# A nanobody on the strands and acidic loop of a ferredoxin

The starting design was a 117-residue nanobody, set against a strand edge and an acidic loop of its target, the ferredoxin subunit of a non-heme iron oxygenase from Anaerolineae. All structures and binding effects described here were computed, and none was measured.

Target sequence: MAKQFVTFCNVDEIAPGQREVFDLDRLSVLVLNVEGQFFAVENMCSHEEYELAEGEVMGCCTLECPKHGATFDMRSGEALTAPAYQPIQVFRTRVVDGELQVELDI

Starting nanobody: QVQLQESGGGLVQAGGSLRLSCKASGIIFIEYITTWYRQAPGKERELVALINVKARPMTVDSVKGRFTISRDNVQNTVYLEMNNLKPEDTAVYYCNAFNRRTKDEYWGQGTQVTVSS

This is the structural model for those sequences.
């Protein structure tokens, strides 16, 4: 399957400082608006099967898993602190005609 | 017994419109992520649009602005409104229902859409 952009919502639906979980059949995607910049990440910590939706954002681009405090770079998906050692999946985002699109391999 | 029944396919000229319906029995769509897939001859099945349990529609870019997915909870039916159809949209369209909690998944038998140039 080739990667394709999927329209998730209008950009106004996720205000700065807000986030939304978008459940698809095989994937749950967490989208965050951090001071006008959108990030899209897999809504599952790589250390343990626990959702990232309630995780704290630190600085511009670091997301903390709420269960054990593992942190990830929302730009690259890289695990930044123990106990996670494997990255999470991140997805490209773009805005086209006021709509937020996320690139998925579907 | 669960059944998903697609309808509304057919032959249409390029630029035309069709409305596909997927009616469920044995399940309640509001508990499911409902997805329209399509499969053209010789190609892999591809996602076209879905509507999740929060009633959020999501569509692939190739049909953006042309296709709209919606759900009618009273009729227990999901629709795909297809406008400005192109020959590239020719395919069998399948309705799928998936419950992320239970992992239950159901497929319809498909409905043929043929767009002539």
């Amino acid at each position: 399957m080739a990667k394709q952009f999927v329209t998730f919502c209008n950009v106004d639906e996720i205000a700065p400082g807000q986030r939304e979980v978008f459940d698809l059949d095989r994937l749950s995607v967490l989208v965050l608006n951090v001071e006008g910049q959108f990030f899209a990440v897999e809504n599952m910590c790589s250390h343990e099967e626990y959702e990232l939706a309630e995780g704290e954002v630190m600085g511009c681009c670091t997301l903390e898993c709420p269960k054990h405090g593992a942190t990830f770079d929302m730009r690259s998906g890289e695990a930044l602190t123990a106990p996670a050692y494997q990255p999470i999946q991140v997805f490209r985002t773009r805005v086209v005609d006021g709509e937020l699109q996320v690139e998925l391999d579907i | 017994q669960v059944q998903l029944q697609e309808s509304g396919g057919g032959l249409v000229q390029a630029g035309g419109s069709l409305r596909l319906s997927c009616k469920a029995s044995g399940i309640i769509f509001i508990e499911y992520i409902t997805t329209w897939y399509r499969q053209a001859p010789g190609k892999e099945r591809e996602l076209v649009a879905l509507i999740n349990v929060k009633a959020r529609p999501m569509t692939v870019d190739s049909v953006k602005g042309r296709f709209t997915i919606s759900r009618d909870n009273v009729q227990n039916t999901v629709y795909l409104e297809m406008n400005n159809l192109k020959p590239e949209d020719t395919a069998v369209y399948y309705c799928n229902a998936f419950n992320r909690r239970t992992k239950d998944e159901y497929w319809g038998q498909g409905t043929q859409v043929t767009v002539s140039s």

Numbering runs sequentially along each chain, without an antibody scheme. Every substitution was in the binder, and every residue mentioned with a number below 30 belongs to the target.

The binder's Thr59 and Asp61 made backbone hydrogen bonds to the target's Thr7 and Phe5, while Met58 lay against Phe8, Phe22 and Leu24. The binder's Ile33, Phe98 and Arg100 gathered around the target's Asp23 and the loop that follows it, Leu24, Asp25 and Arg26.

## Around Asp23 and the acidic loop

Relative to the start, N52S in CDR2 and R100S in CDR3 made the nanobody a far poorer predicted binder. Asn52 had only grazed the target's Asp23, but Arg100 had formed a salt bridge with it and a hydrogen bond to the Leu24 backbone. Serine is too short to copy that arrangement. The model could not place this design reliably, and neither substitution could be blamed alone.

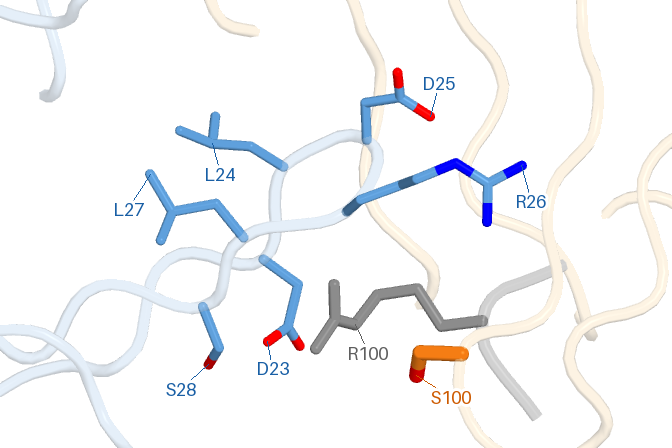
R100S beside the target's Asp23 to Ser28, with the old side chain gray, the new one orange and target residues blue. Only one of the repeated predictions is pictured each time, with dashes for its possible hydrogen bonds; the text counts only contacts that most of the models share.

The binder was next changed by L50I in CDR2 and F98Y in CDR3, and the computed result was enhanced binding. Isoleucine kept leucine's contact with the target's Leu24. Phe98 had rested against Asp25, whereas tyrosine also reached Arg26. A ring with a polar tip plausibly suits this charged loop, though the isoleucine may have contributed. Both were carried forward into the working design, the best so far.

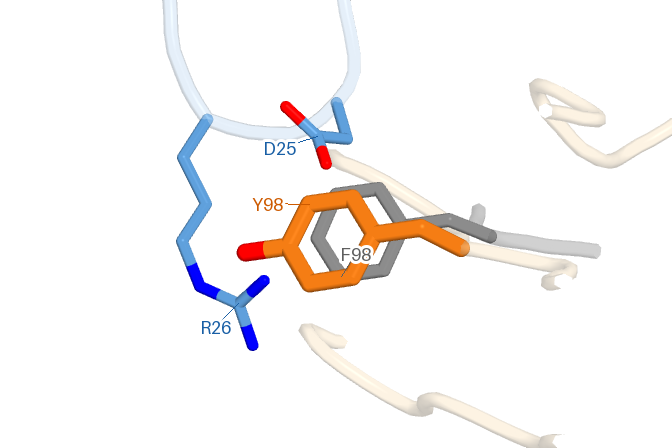
F98Y with the target's Asp25 and Arg26.

With I33V in CDR1 and R100D, predicted binding held about steady. The smaller valine kept Leu24 and Asp25 but let go of Asp23, which the binder's Asn52 now leaned on. Aspartate gave up arginine's salt bridge and backbone hydrogen bonds, merely brushing Asp25. The contacts do not explain why this cost so little, although one substitution might have offset the other. Neither was kept.

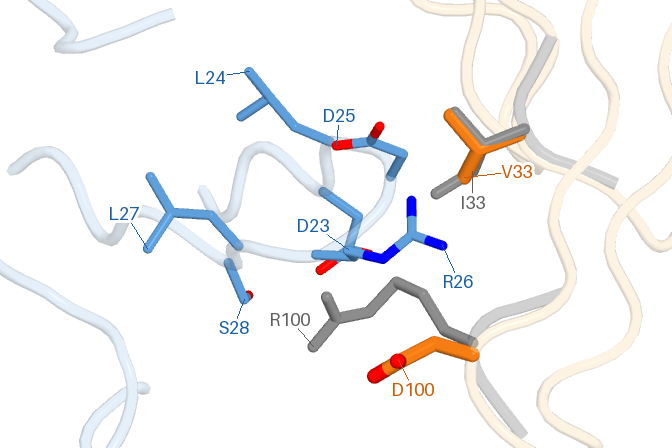
R100D and I33V beside the target's Asp23 to Ser28.

With N52Y and Y98E in place, modelled binding fell steeply, and no dependable pose emerged. A bulky ring at position 52 may not have fitted beside the target's Asp23. Glutamate, meanwhile, replaced the ring lying against Asp25 and Arg26 with a charge that Asp25 could repel. The working design stood.

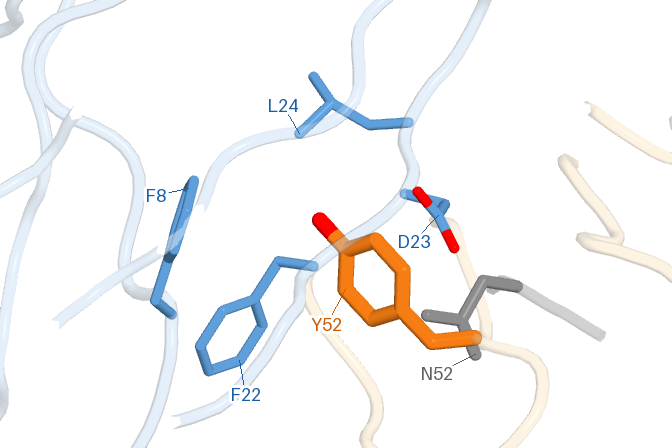
N52Y near the target's Phe8, Phe22, Asp23 and Leu24.

I33F and the CDR2 substitution P57S, placed in the working design, shifted predicted binding very unfavorably. Phenylalanine touched Asp23, Leu24 and Asp25 just as isoleucine had, and position 57 stayed marginal to the interface. Some neighbors gained contacts, but the binder's framework Tyr37 lost its hydrogen bond to Asp25. The larger ring may have nudged the loop, or losing proline may have loosened CDR2. Both were dropped.

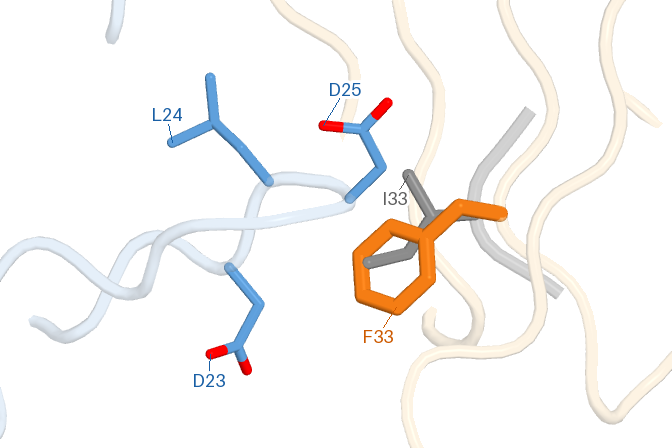
I33F against the target's Asp23, Leu24 and Asp25.

Adding I50L and Y98L was expected to make binding much weaker. Position 50 regained its original leucine and still met the target's Leu24. Leu98 touched Asp25 but no longer Arg26, and the binder's Arg100 lost its close fit against Asp23. Leucine, lacking both a ring and a polar end, probably served this loop poorly. Ile50 and Tyr98 stayed.

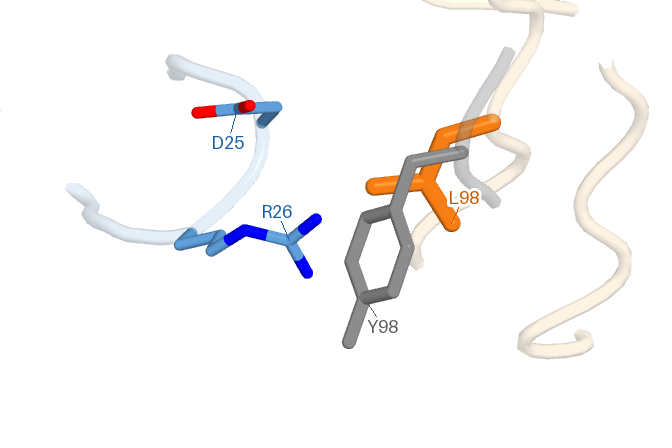
Y98L with the target's Asp25 and Arg26.

## CDR2 along the strands, CDR1 and CDR3 on the loop

Relative to the working design, R56Q in CDR2 and Y98K made the nanobody a better predicted binder. Glutamine traded arginine's salt bridge with the target's Glu13 for a hydrogen bond to Glu20, while staying against Phe22. The binder's Lys54 now formed a salt bridge with Glu20 and bonded to the Val21 backbone, and Met58 reached Thr7.

Lys98 hydrogen-bonded to the Asp25 backbone, although it sat near the like-charged Arg26, and Arg100 lost its own bond to that backbone. The new CDR2 network was a plausible source of the gain, but was not tested alone. Both substitutions entered the working design.

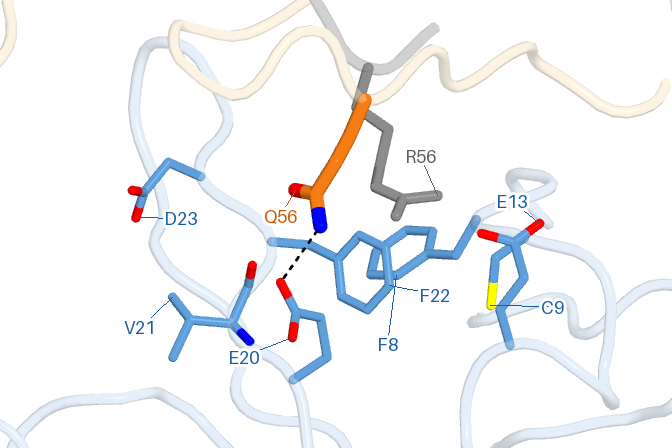
R56Q among target residues including Glu13, Glu20, Val21 and Phe22.

The binder was then changed by M58W and T59V in CDR2, and a severe impairment was predicted. Met58 had nestled among the target's Thr7, Phe8, Phe22 and Leu24, where a rigid tryptophan might not fit. Thr59 had bonded to Thr7 through its backbone, which valine could in principle do too. With no trustworthy pose, crowding remained a guess, and the pair was discarded.

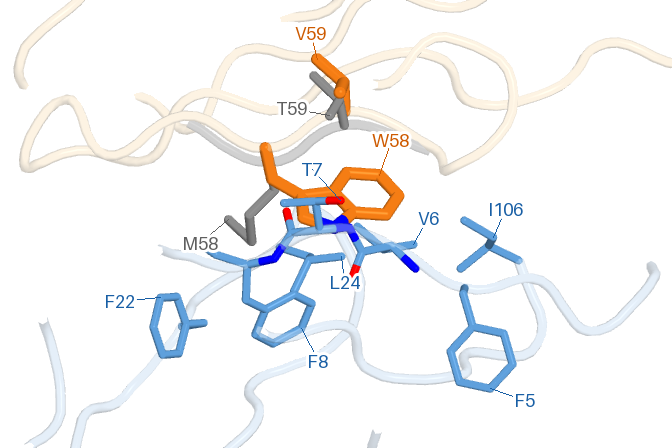
M58W and T59V laid onto the earlier design's pose, near the target's Thr7, Phe8, Phe22 and Leu24.

With I33H and Q56H, computed binding weakened sharply, and the model found no convincing placement. Ile33 had offered a nonpolar surface to the target's Leu24 and its neighbors, while Gln56 had bonded to Glu20 and rested on Phe22. Histidine's stiff, polar ring may have been a poor stand-in at either site. Neither was retained.

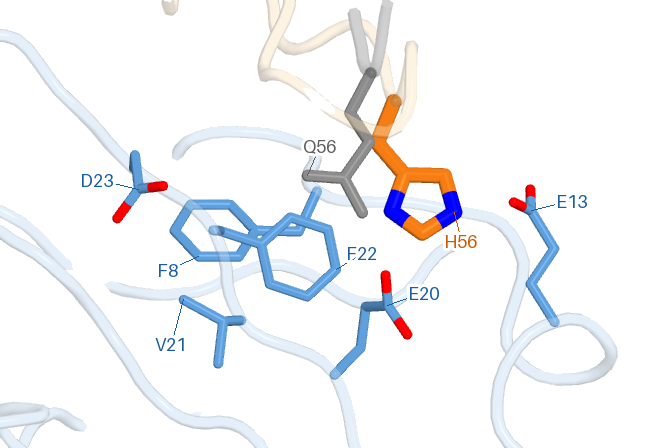
Q56H near target residues including Glu20, Val21 and Phe22.

With N52G and R100Y in place, predicted binding fell a long way, leaving the pose uncertain. In the working design, Asn52 had a hydrogen bond to the target's Asp23 backbone, while Arg100 only skimmed Asp23 through Ser28. Glycine removed the amide and added flexibility, and tyrosine brought bulk without charge. Either could have mattered, and both were set aside.

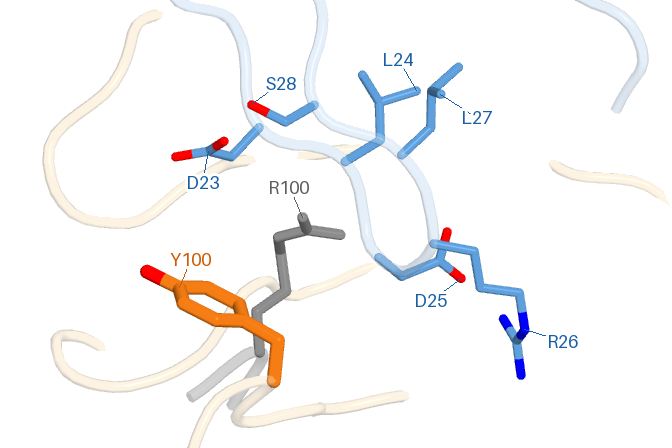
R100Y laid onto the earlier design's pose, beside the target's Asp23 to Ser28.

I33V and K98Y, placed in the working design, shifted modelled binding favorably. Valine again kept Leu24 and Asp25 while releasing Asp23. Tyrosine gave up lysine's backbone hydrogen bond but lay against both Asp25 and Arg26, removing the meeting of like charges. The binder's Arg100 also regained its bond to the Asp25 backbone. Relief of repulsion may have helped, though credit could not be divided. Both were carried forward.

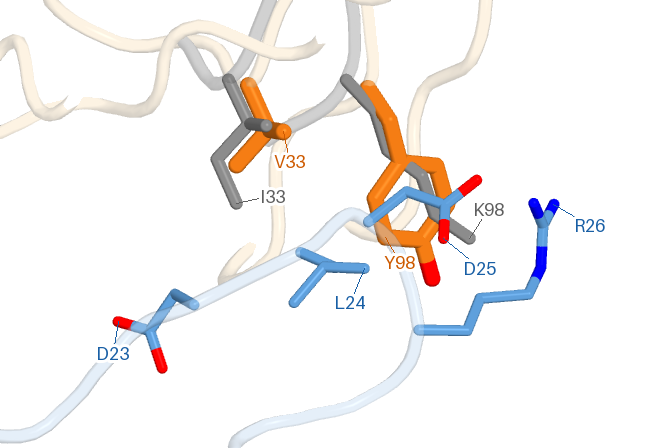
I33V and K98Y with the target's Asp23 to Arg26.

## Charged and polar contacts on the loop and strands

Adding T59D and R100Q was expected to make binding far weaker. Asp59 preserved the backbone bond to the target's Thr7, but added negative charge against an acidic protein. Gln100 still touched Asp23 and bonded to the Leu24 backbone, yet lacked the salt bridge and the Asp25 bond. Since the R100D design had lost those without a net penalty, they were unlikely to be the whole explanation. The working design was unchanged.

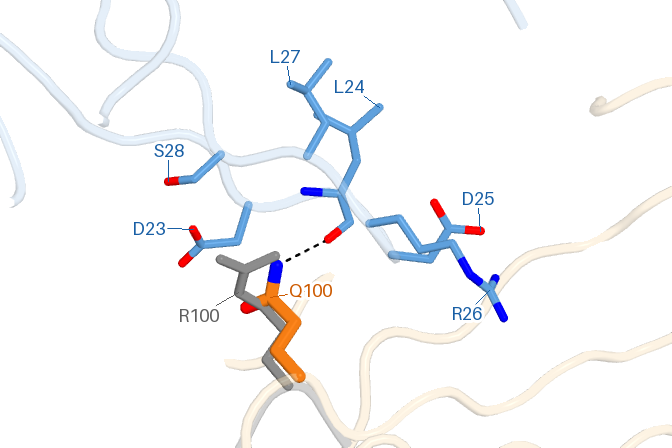
R100Q beside the target's Asp23 to Ser28.

Relative to the working design, N52Y and R100K made the nanobody a much poorer predicted binder, with no reliable pose. Lysine kept the positive charge but lacked the broad guanidinium group with which arginine can bond to several partners. Tyrosine replaced the amide that had bonded to the target's Asp23 backbone. Both designs containing N52Y had now fared badly, casting suspicion on it without isolating it. Neither substitution was adopted.

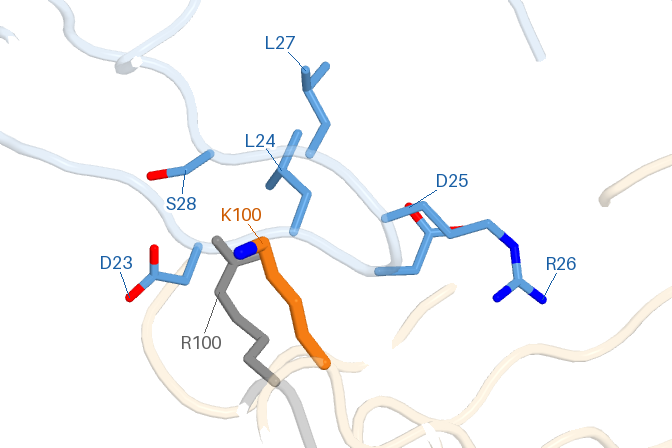
R100K beside the target's Asp23 to Ser28.

The binder was changed by K54D in CDR2 and R100I, and what followed in the prediction was heavy impairment. Lys54 had engaged the target's Glu20 and the Val21 backbone, and aspartate would be expected to repel Glu20. Isoleucine's side chain could offer none of arginine's polar bonds around Asp23. No credible pose remained to check these ideas, and both were rejected.

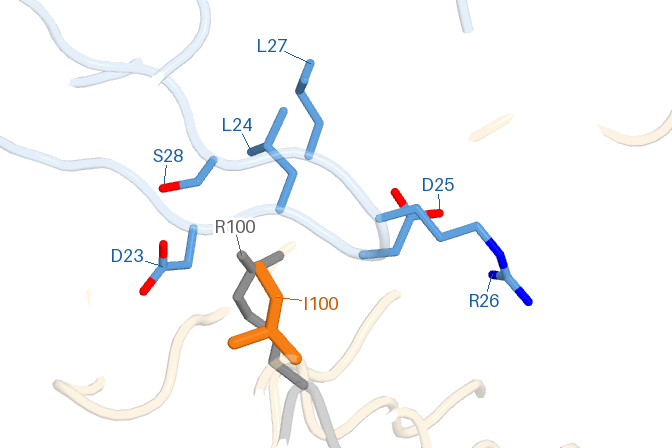
R100I beside the target's Asp23 to Ser28.

## CDR2 and the patch around Phe8 and Phe22

With A55G and M58L, both in CDR2, predicted binding weakened. Position 55 had no lasting target contact before or after. Leucine kept methionine's contacts with Phe8, Phe22 and Leu24, but exchanged Thr7 for Val6. Its branched shape may have fitted less well, or glycine may have made CDR2 floppier. The working design kept Ala55 and Met58.

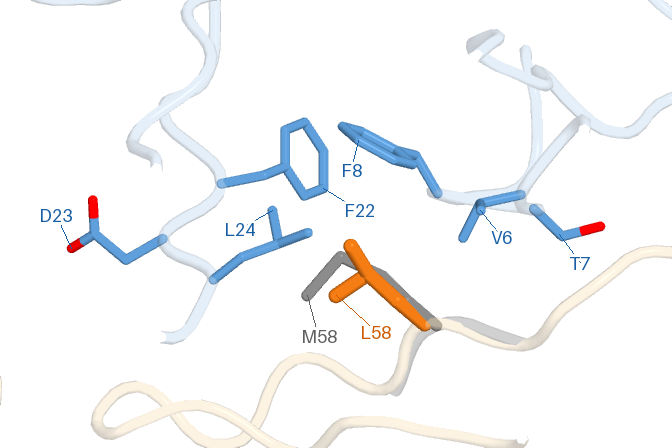
M58L among the target's Val6, Thr7, Phe8, Phe22 and Leu24.

With M58L and the CDR3 substitution E105D in place, computed binding fell markedly. The binder's Asp105 kept glutamate's salt bridge to the target's Arg26, but this time Leu58 reached only Val6 and Phe8, losing Thr7, Phe22 and Leu24. In the framework, Val60 came against the target's Gln4, and Lys64 lost its salt bridge to the target's Asp97. The shorter aspartate may have pulled the binder askew, compounding leucine's imperfect fit. Neither was kept.

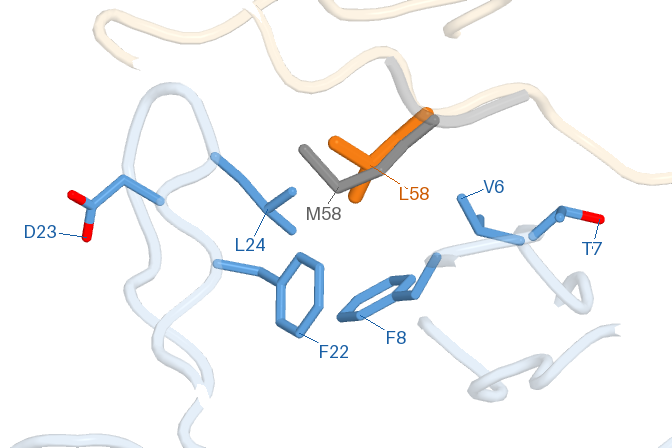
M58L near the target's Val6, Phe8, Phe22 and Leu24.

Q56K and T59S, placed in the working design, shifted predicted binding strongly for the worse. Serine kept the backbone bond to the target's Thr7. Lys56 stayed on Phe22 but left Glu20, forming a salt bridge with Glu13, bonding to the Phe8 backbone and touching Cys9. Meanwhile, the binder's Asn52 and Lys54 lost their bonds to Asp23, Glu20 and Val21. As with the original arginine, a long positive side chain drawn toward Glu13 seemed to come at its neighbors' expense. The pair was not adopted.

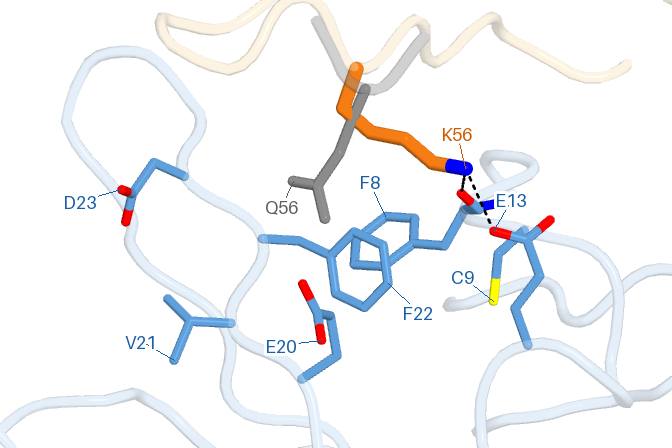
Q56K among target residues including Phe8, Cys9, Glu13, Glu20 and Phe22.

## What this target wants from a binder

The best design overall carried I33V, L50I, R56Q and F98Y. It was predicted to bind far better than the start, with a confidently modelled interface.

Final nanobody: QVQLQESGGGLVQAGGSLRLSCKASGIIFIEYVTTWYRQAPGKERELVAIINVKAQPMTVDSVKGRFTISRDNVQNTVYLEMNNLKPEDTAVYYCNAYNRRTKDEYWGQGTQVTVSS

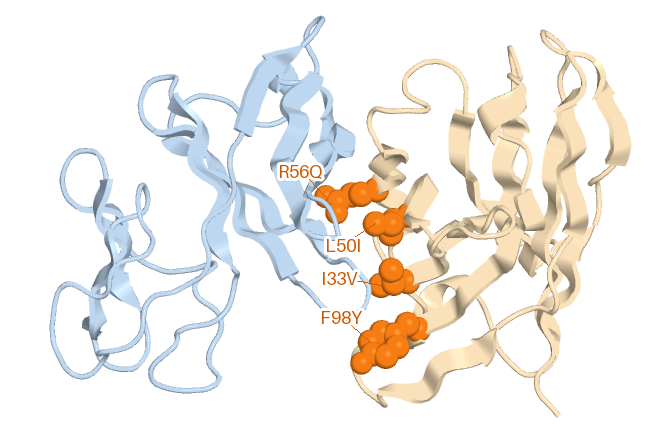
The whole final complex, with the target pale blue, the binder pale orange and side chains that differ from the start as orange spheres.

Because substitutions came in pairs, single-position preferences remain inferences. Along the target's strands, the predictions favor a flexible, nonpolar Met58 against Phe8, Phe22 and Leu24, with Thr59 and Asp61 pairing backbone to backbone with Thr7 and Phe5. The binder's Asp61 and Lys64, never varied, added salt bridges to the target's Arg94 and Asp97. Near Glu20 through Asp23, the favored arrangement is a small amide at binder position 52, a positive charge at 54 and a neutral amide at 56.

On the acidic loop, the predictions favor compact aliphatic residues at binder positions 33 and 50 against Leu24, Tyr98 across Asp25 and Arg26, and Glu105 paired with Arg26. Arginine is the safest choice at 100, although one design with aspartate there held level.

They argue against rings at 33, 52 and 56, leucine or tryptophan at 58, leucine or glutamate at 98, and acids at 54 or 59. They also caution against chasing a salt bridge to the target's Glu13 at the cost of the hydrogen-bond network around Glu20.